# Editing a minibinder against cytochrome b pre-mRNA-processing protein 3

This site asks one small protein to satisfy two kinds of chemistry. Its helices present leucine, isoleucine and aromatic side chains, which suit nonpolar partners, alongside acidic and basic groups that are costly to bury unpaired. The target is cytochrome b pre-mRNA-processing protein 3 from Methylobacteriaceae, possibly a single domain of it, and the binder has 68 residues. Every structure and binding effect described here is computed, not measured.

Target sequence: MIPGFLRRARERRRTIGTLHQRIGEAARRPDLYEVLGVPDTVEGRFEALSLHVILVLRRLGQLPPPADEVAQELIDSVFVQLDESLRELGVGDMGVSKRIKKLGASFYARAGAYGTALDAGDGRGLAAALARNVLAQEDATPAEGLAAYVRASADSLGTQDLDALLNQGPRFAAMPQEISP

Starting binder: MPEWVLALLKRPLRRYVALARAAGESDESILSEEEIEAFFAEVRANGGRFTPKQQEILEKAHEALYRR

Each step edits the best design so far, initially the starting binder.

## Step 1: Leu8 to Gln, Tyr66 to Val

The binder bearing Leu8 to Gln and Tyr66 to Val is predicted to engage the target far less tightly than the starting design does. Leu8, in the first helix, lies against the target's Leu57, Ala71 and Ile75. Tyr66, in the third, hydrogen-bonds to the target's Asp76 and rests on Phe79. The variant cannot be placed reliably, but a polar amide in a greasy patch and the loss of a hydroxyl-bearing ring are both plausible costs.

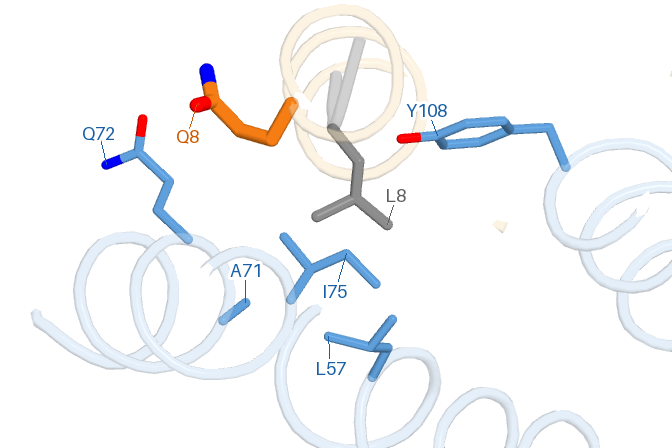
Leu8 to Gln near the target's Leu57, Ala71 and Ile75, with the old side chain gray, the new one orange and target residues blue. The close-ups each come from a single predicted structure, whose polar contacts are dashed; a bond that most other predictions lack is treated as absent in the text.

## Step 2: Leu9 to Met, Tyr66 to Trp

With Leu9 to Met and Tyr66 to Trp, predicted binding comes out weaker. Met9 keeps leucine's contact with the target's Tyr108. Trp66 still covers the target's Asp76 and Phe79 and reaches Val80, but the hydrogen bond to Asp76 disappears. Binder Val5 also leaves the target's Tyr108, and Leu8 loses a backbone hydrogen bond to the target's Gln72. The larger ring may not repay these losses.

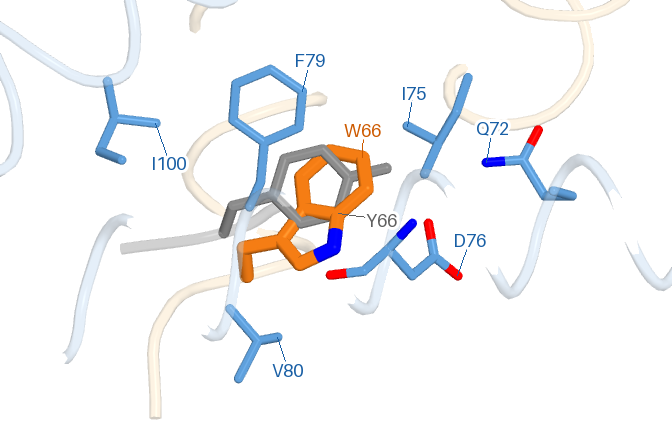
Tyr66 to Trp beside the target's Asp76, Phe79 and Val80.

## Step 3: Arg15 to Leu, Phe50 to Ile

In the variant with Arg15 to Leu and Phe50 to Ile, the modelled bond with the target is weaker. Arg15 forms a salt bridge with the target's Asp76, which leucine cannot do. Phe50, in a loop, meets the target's Tyr108, and isoleucine offers no flat ring in its place. No dependable structure shows which loss matters.

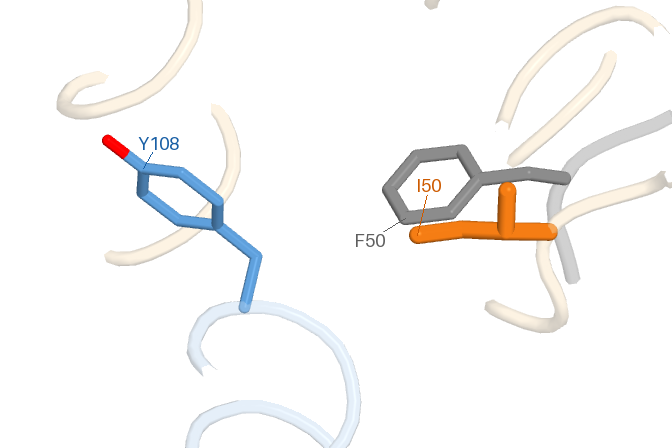
Phe50 to Ile beside the target's Tyr108.

## Step 4: Met1 to Gln, Pro12 to Ala, Phe50 to Tyr

The binder bearing Met1 to Gln, Pro12 to Ala and Phe50 to Tyr is expected to hold the target less tightly. Met1 lies over the target's Gly112, while Pro12 only grazes its Gln72 and Tyr108. Added polarity at binder positions 1 and 50 may suit their contacts poorly, though the variant's placement is uncertain.

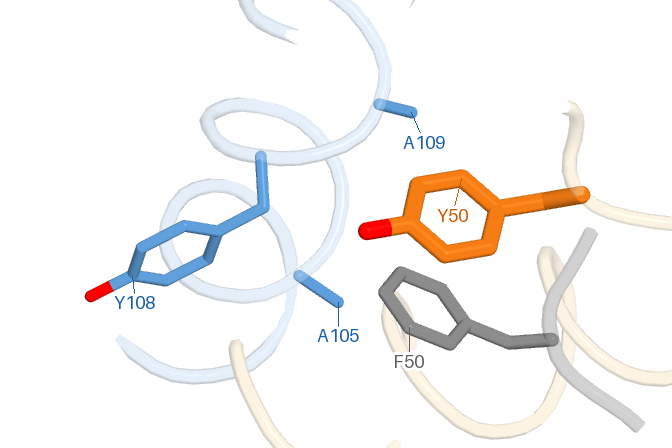
Phe50 to Tyr near the target's Ala105, Tyr108 and Ala109, with the variant laid onto the earlier design's pose.

## Step 5: Val5 to Glu, Arg67 to Glu

With Val5 to Glu and Arg67 to Glu, computed binding comes out far weaker, and no trustworthy pose emerges. Val5 sits against the target's Tyr108 and Ala111, where a carboxylate would probably be buried unpaired. Arg67, in the binder's tail, hydrogen-bonds to the target's Ser97 but lies close to its like-charged Arg87.

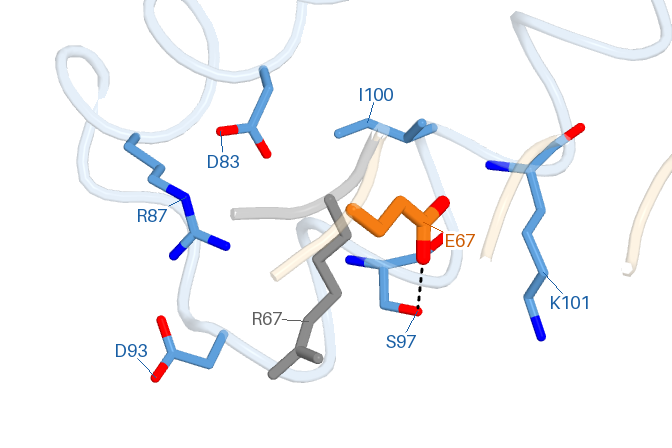
Arg67 to Glu near the target's Arg87, Asp93 and Ser97.

## Step 6: Arg11 to Ala, Arg67 to Glu

In the variant with Arg11 to Ala and Arg67 to Glu, the predicted bond is about as strong as in the best design so far. Ala11 gives up a salt bridge with the target's Glu69, and binder His62 loses its hydrogen bond to the target's Tyr108. Glu67 keeps the bond to the target's Ser97, reaches Ile100 and removes the like-charge pairing. Gains and losses may cancel. Since Glu67 is tolerated here, Val5 to Glu is the likelier problem in step 5. The starting design remains the best so far.

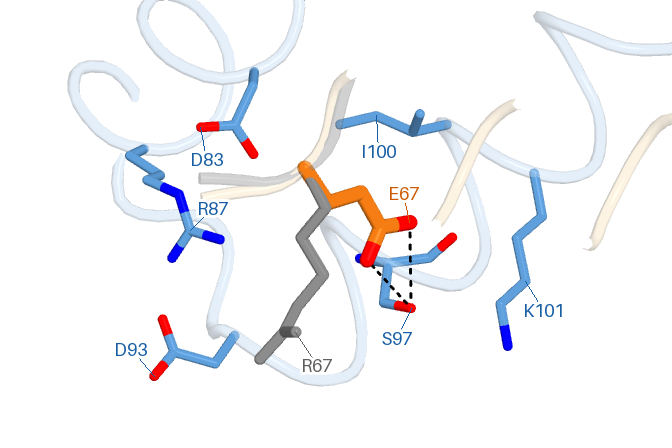
Arg67 to Glu among the target's Arg87, Ser97 and Ile100.

## Step 7: Trp4 to Glu, Leu9 to Trp, Gln55 to Met

The binder bearing Trp4 to Glu, Leu9 to Trp and Gln55 to Met engages the target less tightly in the prediction. Trp4 covers the target's Leu57 and Arg58, whereas Gln55 merely brushes its Ala105. Glutamate sacrifices that broad cover, and Trp9 may crowd the target's Tyr108, but no reliable pose confirms either idea.

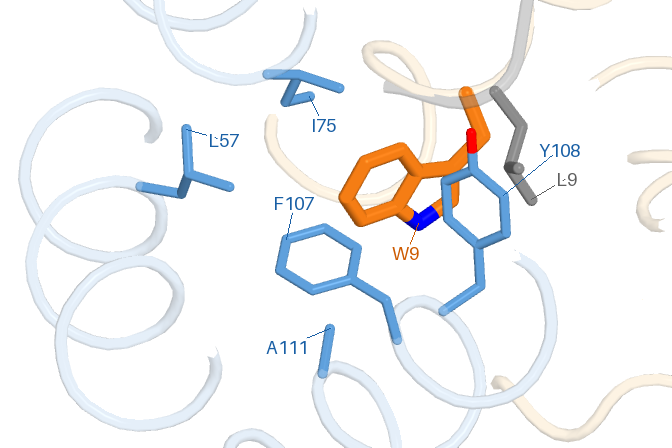
Leu9 to Trp near the target's Phe107, Tyr108 and Ala111.

## Step 8: Val5 to Leu, Leu8 to Ile, His62 to Phe

With Val5 to Leu, Leu8 to Ile and His62 to Phe, modelled binding comes out far weaker. His62 nestles among the target's Phe79, Gly104 and Tyr108, and phenylalanine cannot keep its hydrogen bond. All the replacements are nonpolar, so shape may be at fault: Leu5 is longer, Ile8 branches nearer the backbone and Phe62 is bulkier. The new contacts are unresolved.

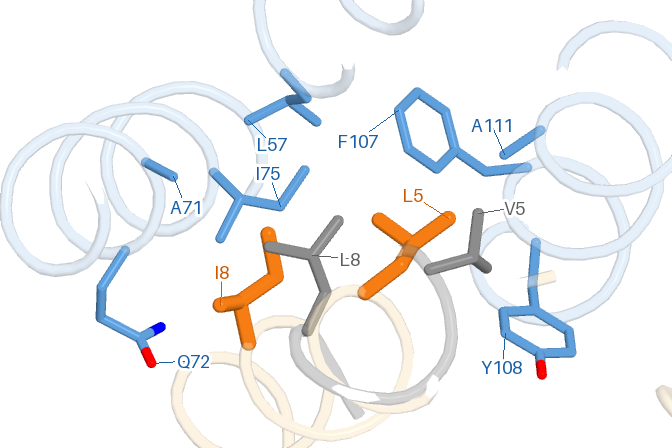
Leu8 to Ile and Val5 to Leu near the target's Leu57, Ile75, Tyr108 and Ala111.

## Step 9: Trp4 to Phe, Tyr66 to Glu, Arg68 to Tyr

In the variant with Trp4 to Phe, Tyr66 to Glu and Arg68 to Tyr, the computed bond is far weaker. Phe4 offers a smaller ring, Glu66 would bring negative charge toward the target's Asp76, and Tyr68 cannot keep arginine's salt bridge with the target's Asp83. Any of these could contribute, and the pose is too uncertain to separate them.

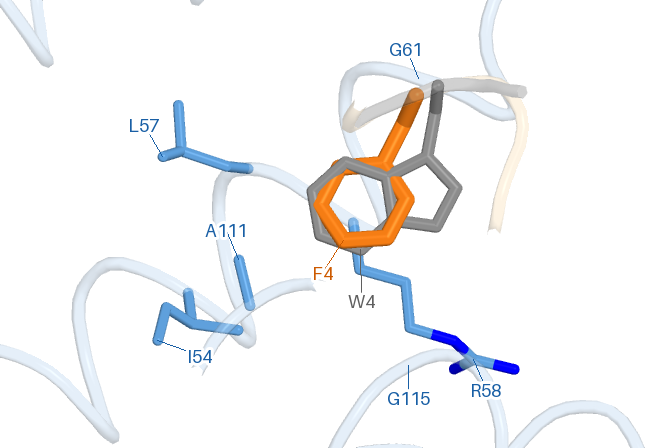
Trp4 to Phe near the target's Leu57, Arg58 and Ala111.

## Step 10: Trp4 to Leu, Leu8 to Tyr, Glu63 to Gln

The binder bearing Trp4 to Leu, Leu8 to Tyr and Glu63 to Gln is predicted to grip the target far less tightly, and it has no settled placement. Leu4 would cover less of the target's Leu57, Tyr8 may be too large beside its Ala71 and Ile75, and Gln63 removes a negative charge next to its Lys101.

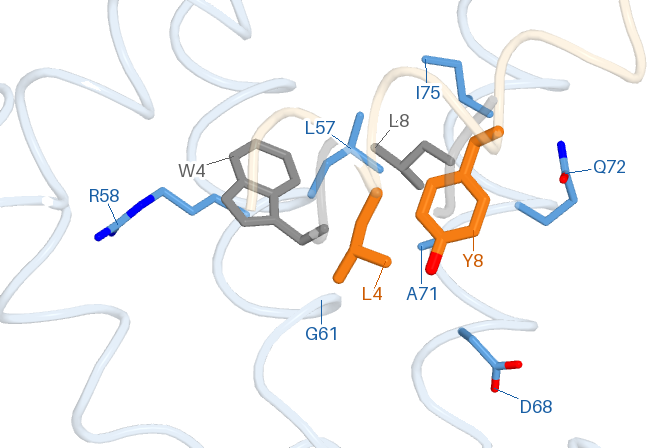
Leu8 to Tyr and Trp4 to Leu near the target's Leu57, Arg58, Ala71 and Ile75.

## Step 11: Leu8 to Tyr, Leu9 to Phe, Gln55 to Val

With Leu8 to Tyr, Leu9 to Phe and Gln55 to Val, expected binding comes out far weaker, again without a credible pose. Rings replace leucines facing the target's Ile75 and Tyr108, and may overfill that space. Gln, Ile and Tyr at binder position 8 all accompany large predicted losses, suggesting a specific fit for leucine, although none is tested alone.

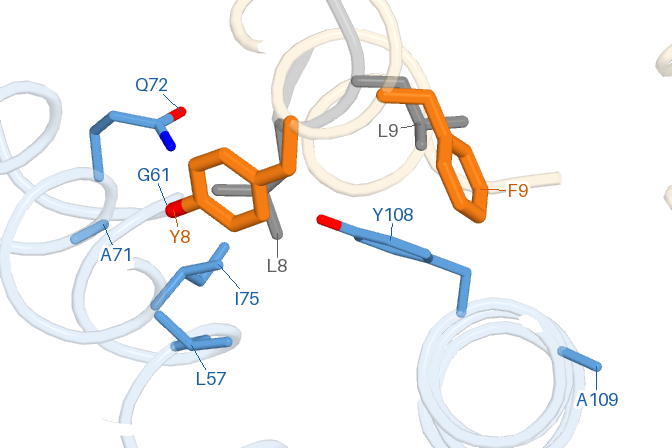
Leu8 to Tyr and Leu9 to Phe near the target's Leu57, Ile75 and Tyr108.

## Step 12: Pro12 to Leu, His62 to Leu, Arg67 to Phe

In the variant with Pro12 to Leu, His62 to Leu and Arg67 to Phe, the predicted bond is far stronger than in the best design so far. Leu12 makes firm contact with the target's Tyr108, which proline only skims. Leu62 trades histidine's contacts with the target's Phe79 and Tyr108 for a seat over Gly104 and Ala105. Phe67 lies along the target's Asp93, Val96 and Ser97, shedding both the hydrogen bond and the like charge near Arg87.

Binder Arg11 gains a salt bridge with the target's Asp68, while Leu8 slips off the target's Leu57 and Ala71, and Val5 off its Tyr108. Better nonpolar fit and less repulsion plausibly explain the gain, though no single edit can be credited. All three are carried forward.

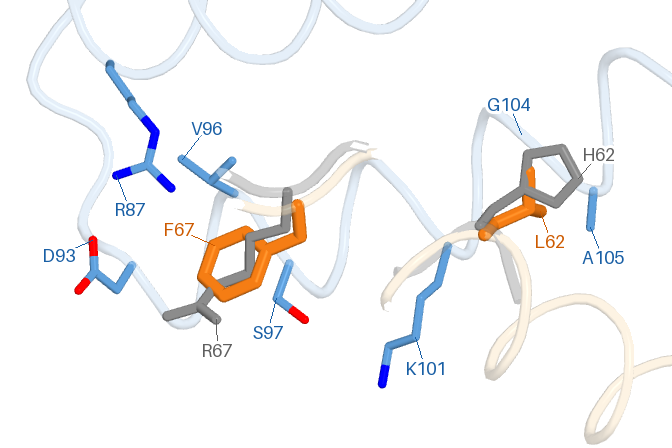
Arg67 to Phe and His62 to Leu near the target's Asp93, Val96, Ser97, Gly104 and Ala105.

## Step 13: Pro2 to Glu, Tyr66 to Lys, Phe67 to Asn

The binder bearing Pro2 to Glu, Tyr66 to Lys and Phe67 to Asn is modelled as engaging the target far less tightly than the step 12 design does. It adopts a different pose. Glu2 leaves proline's place over the target's Gly112 and Gly115, Lys66 meets the target's Glu84, and Asn67 finds no lasting partner. Replacing rings with polar groups probably loosens both ends of the interface.

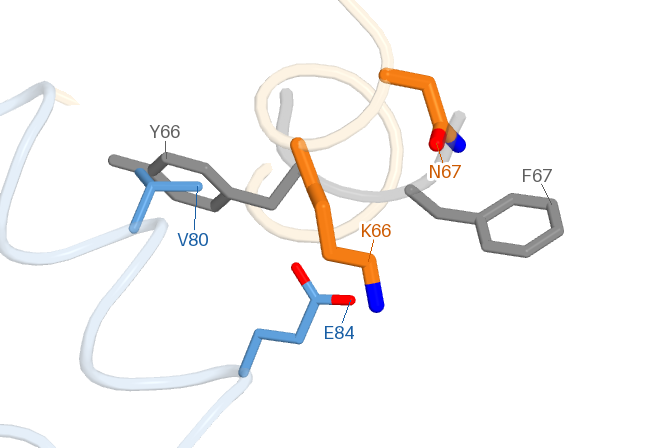
Tyr66 to Lys and Phe67 to Asn near the target's Val80 and Glu84, with the old binder laid onto the new pose.

## Step 14: Glu63 to Asp, Tyr66 to Trp

With Glu63 to Asp and Tyr66 to Trp, predicted binding comes out far weaker. Asp63 preserves glutamate's contacts with the target's Ser97 and Lys101. Trp66 abandons the target's Asp76 and Phe79 to touch Ile100 and hydrogen-bond to Asp83. Binder Arg11 loses its salt bridge, and Phe67 its contact with the target's Asp93. As in step 2, tryptophan forfeits the bond to Asp76, making it the likelier cause.

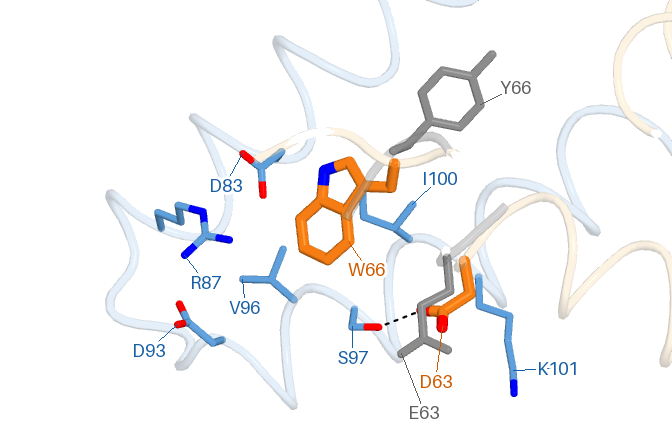
Tyr66 to Trp and Glu63 to Asp near the target's Asp83, Ser97, Ile100 and Lys101.

## Step 15: Ala38 to Arg, Leu65 to Ile

In the variant with Ala38 to Arg and Leu65 to Ile, the computed bond is stronger than in the best design so far. Neither position, in the second and third helices respectively, touches the target consistently before or after, so contacts do not explain the gain. Both edits are kept.

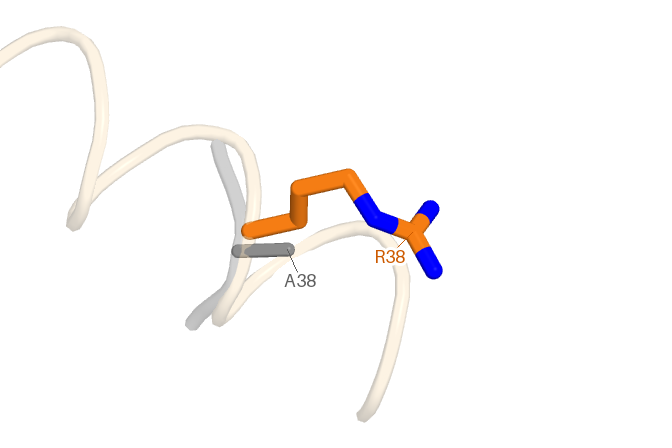
Ala38 to Arg, with no target residue close enough to be drawn.

## The resulting design

The best design overall combines the edits of steps 12 and 15. It is predicted to bind far more strongly than the starting binder, with a confidently modelled interface.

Final binder: MPEWVLALLKRLLRRYVALARAAGESDESILSEEEIERFFAEVRANGGRFTPKQQEILEKALEAIYFR

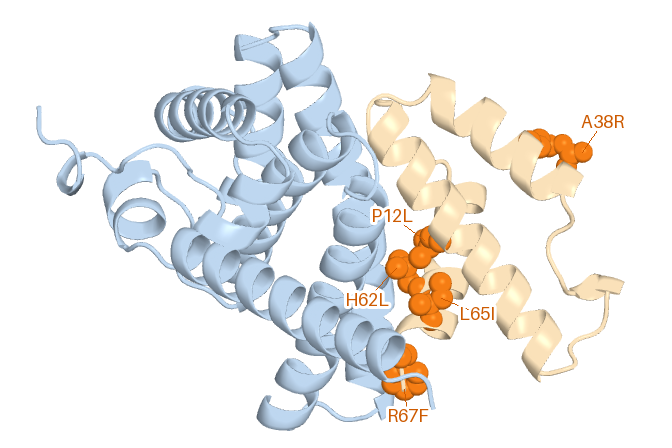
The final complex, with the target pale blue, the binder pale orange and side chains that differ from the start as orange spheres.

## What this target wants

The predictions favor a well-fitted nonpolar face on the binder's first helix: Trp4 over the target's Leu57 and Arg58, Val5 at Ala111, Leu8 at Ile75, and Leu9 and Leu12 at Tyr108, joined there by the loop's Phe50. Farther along, they favor binder Leu62 over the target's Gly104 and Ala105, and Phe67 beside its Val96.

Binder Tyr66 appears to need both ring and hydroxyl, for the target's Phe79 and Asp76. Binder arginines 11, 15 and 68 pair with the target's Asp68, Asp76 and Glu84, while binder Glu59 and Glu63 flank its Lys101.

The predictions argue against charge at binder positions 4 and 5, larger rings at 8 and 9, and any tested replacement of Tyr66. Because every edit comes with others, these preferences remain inferences from combinations.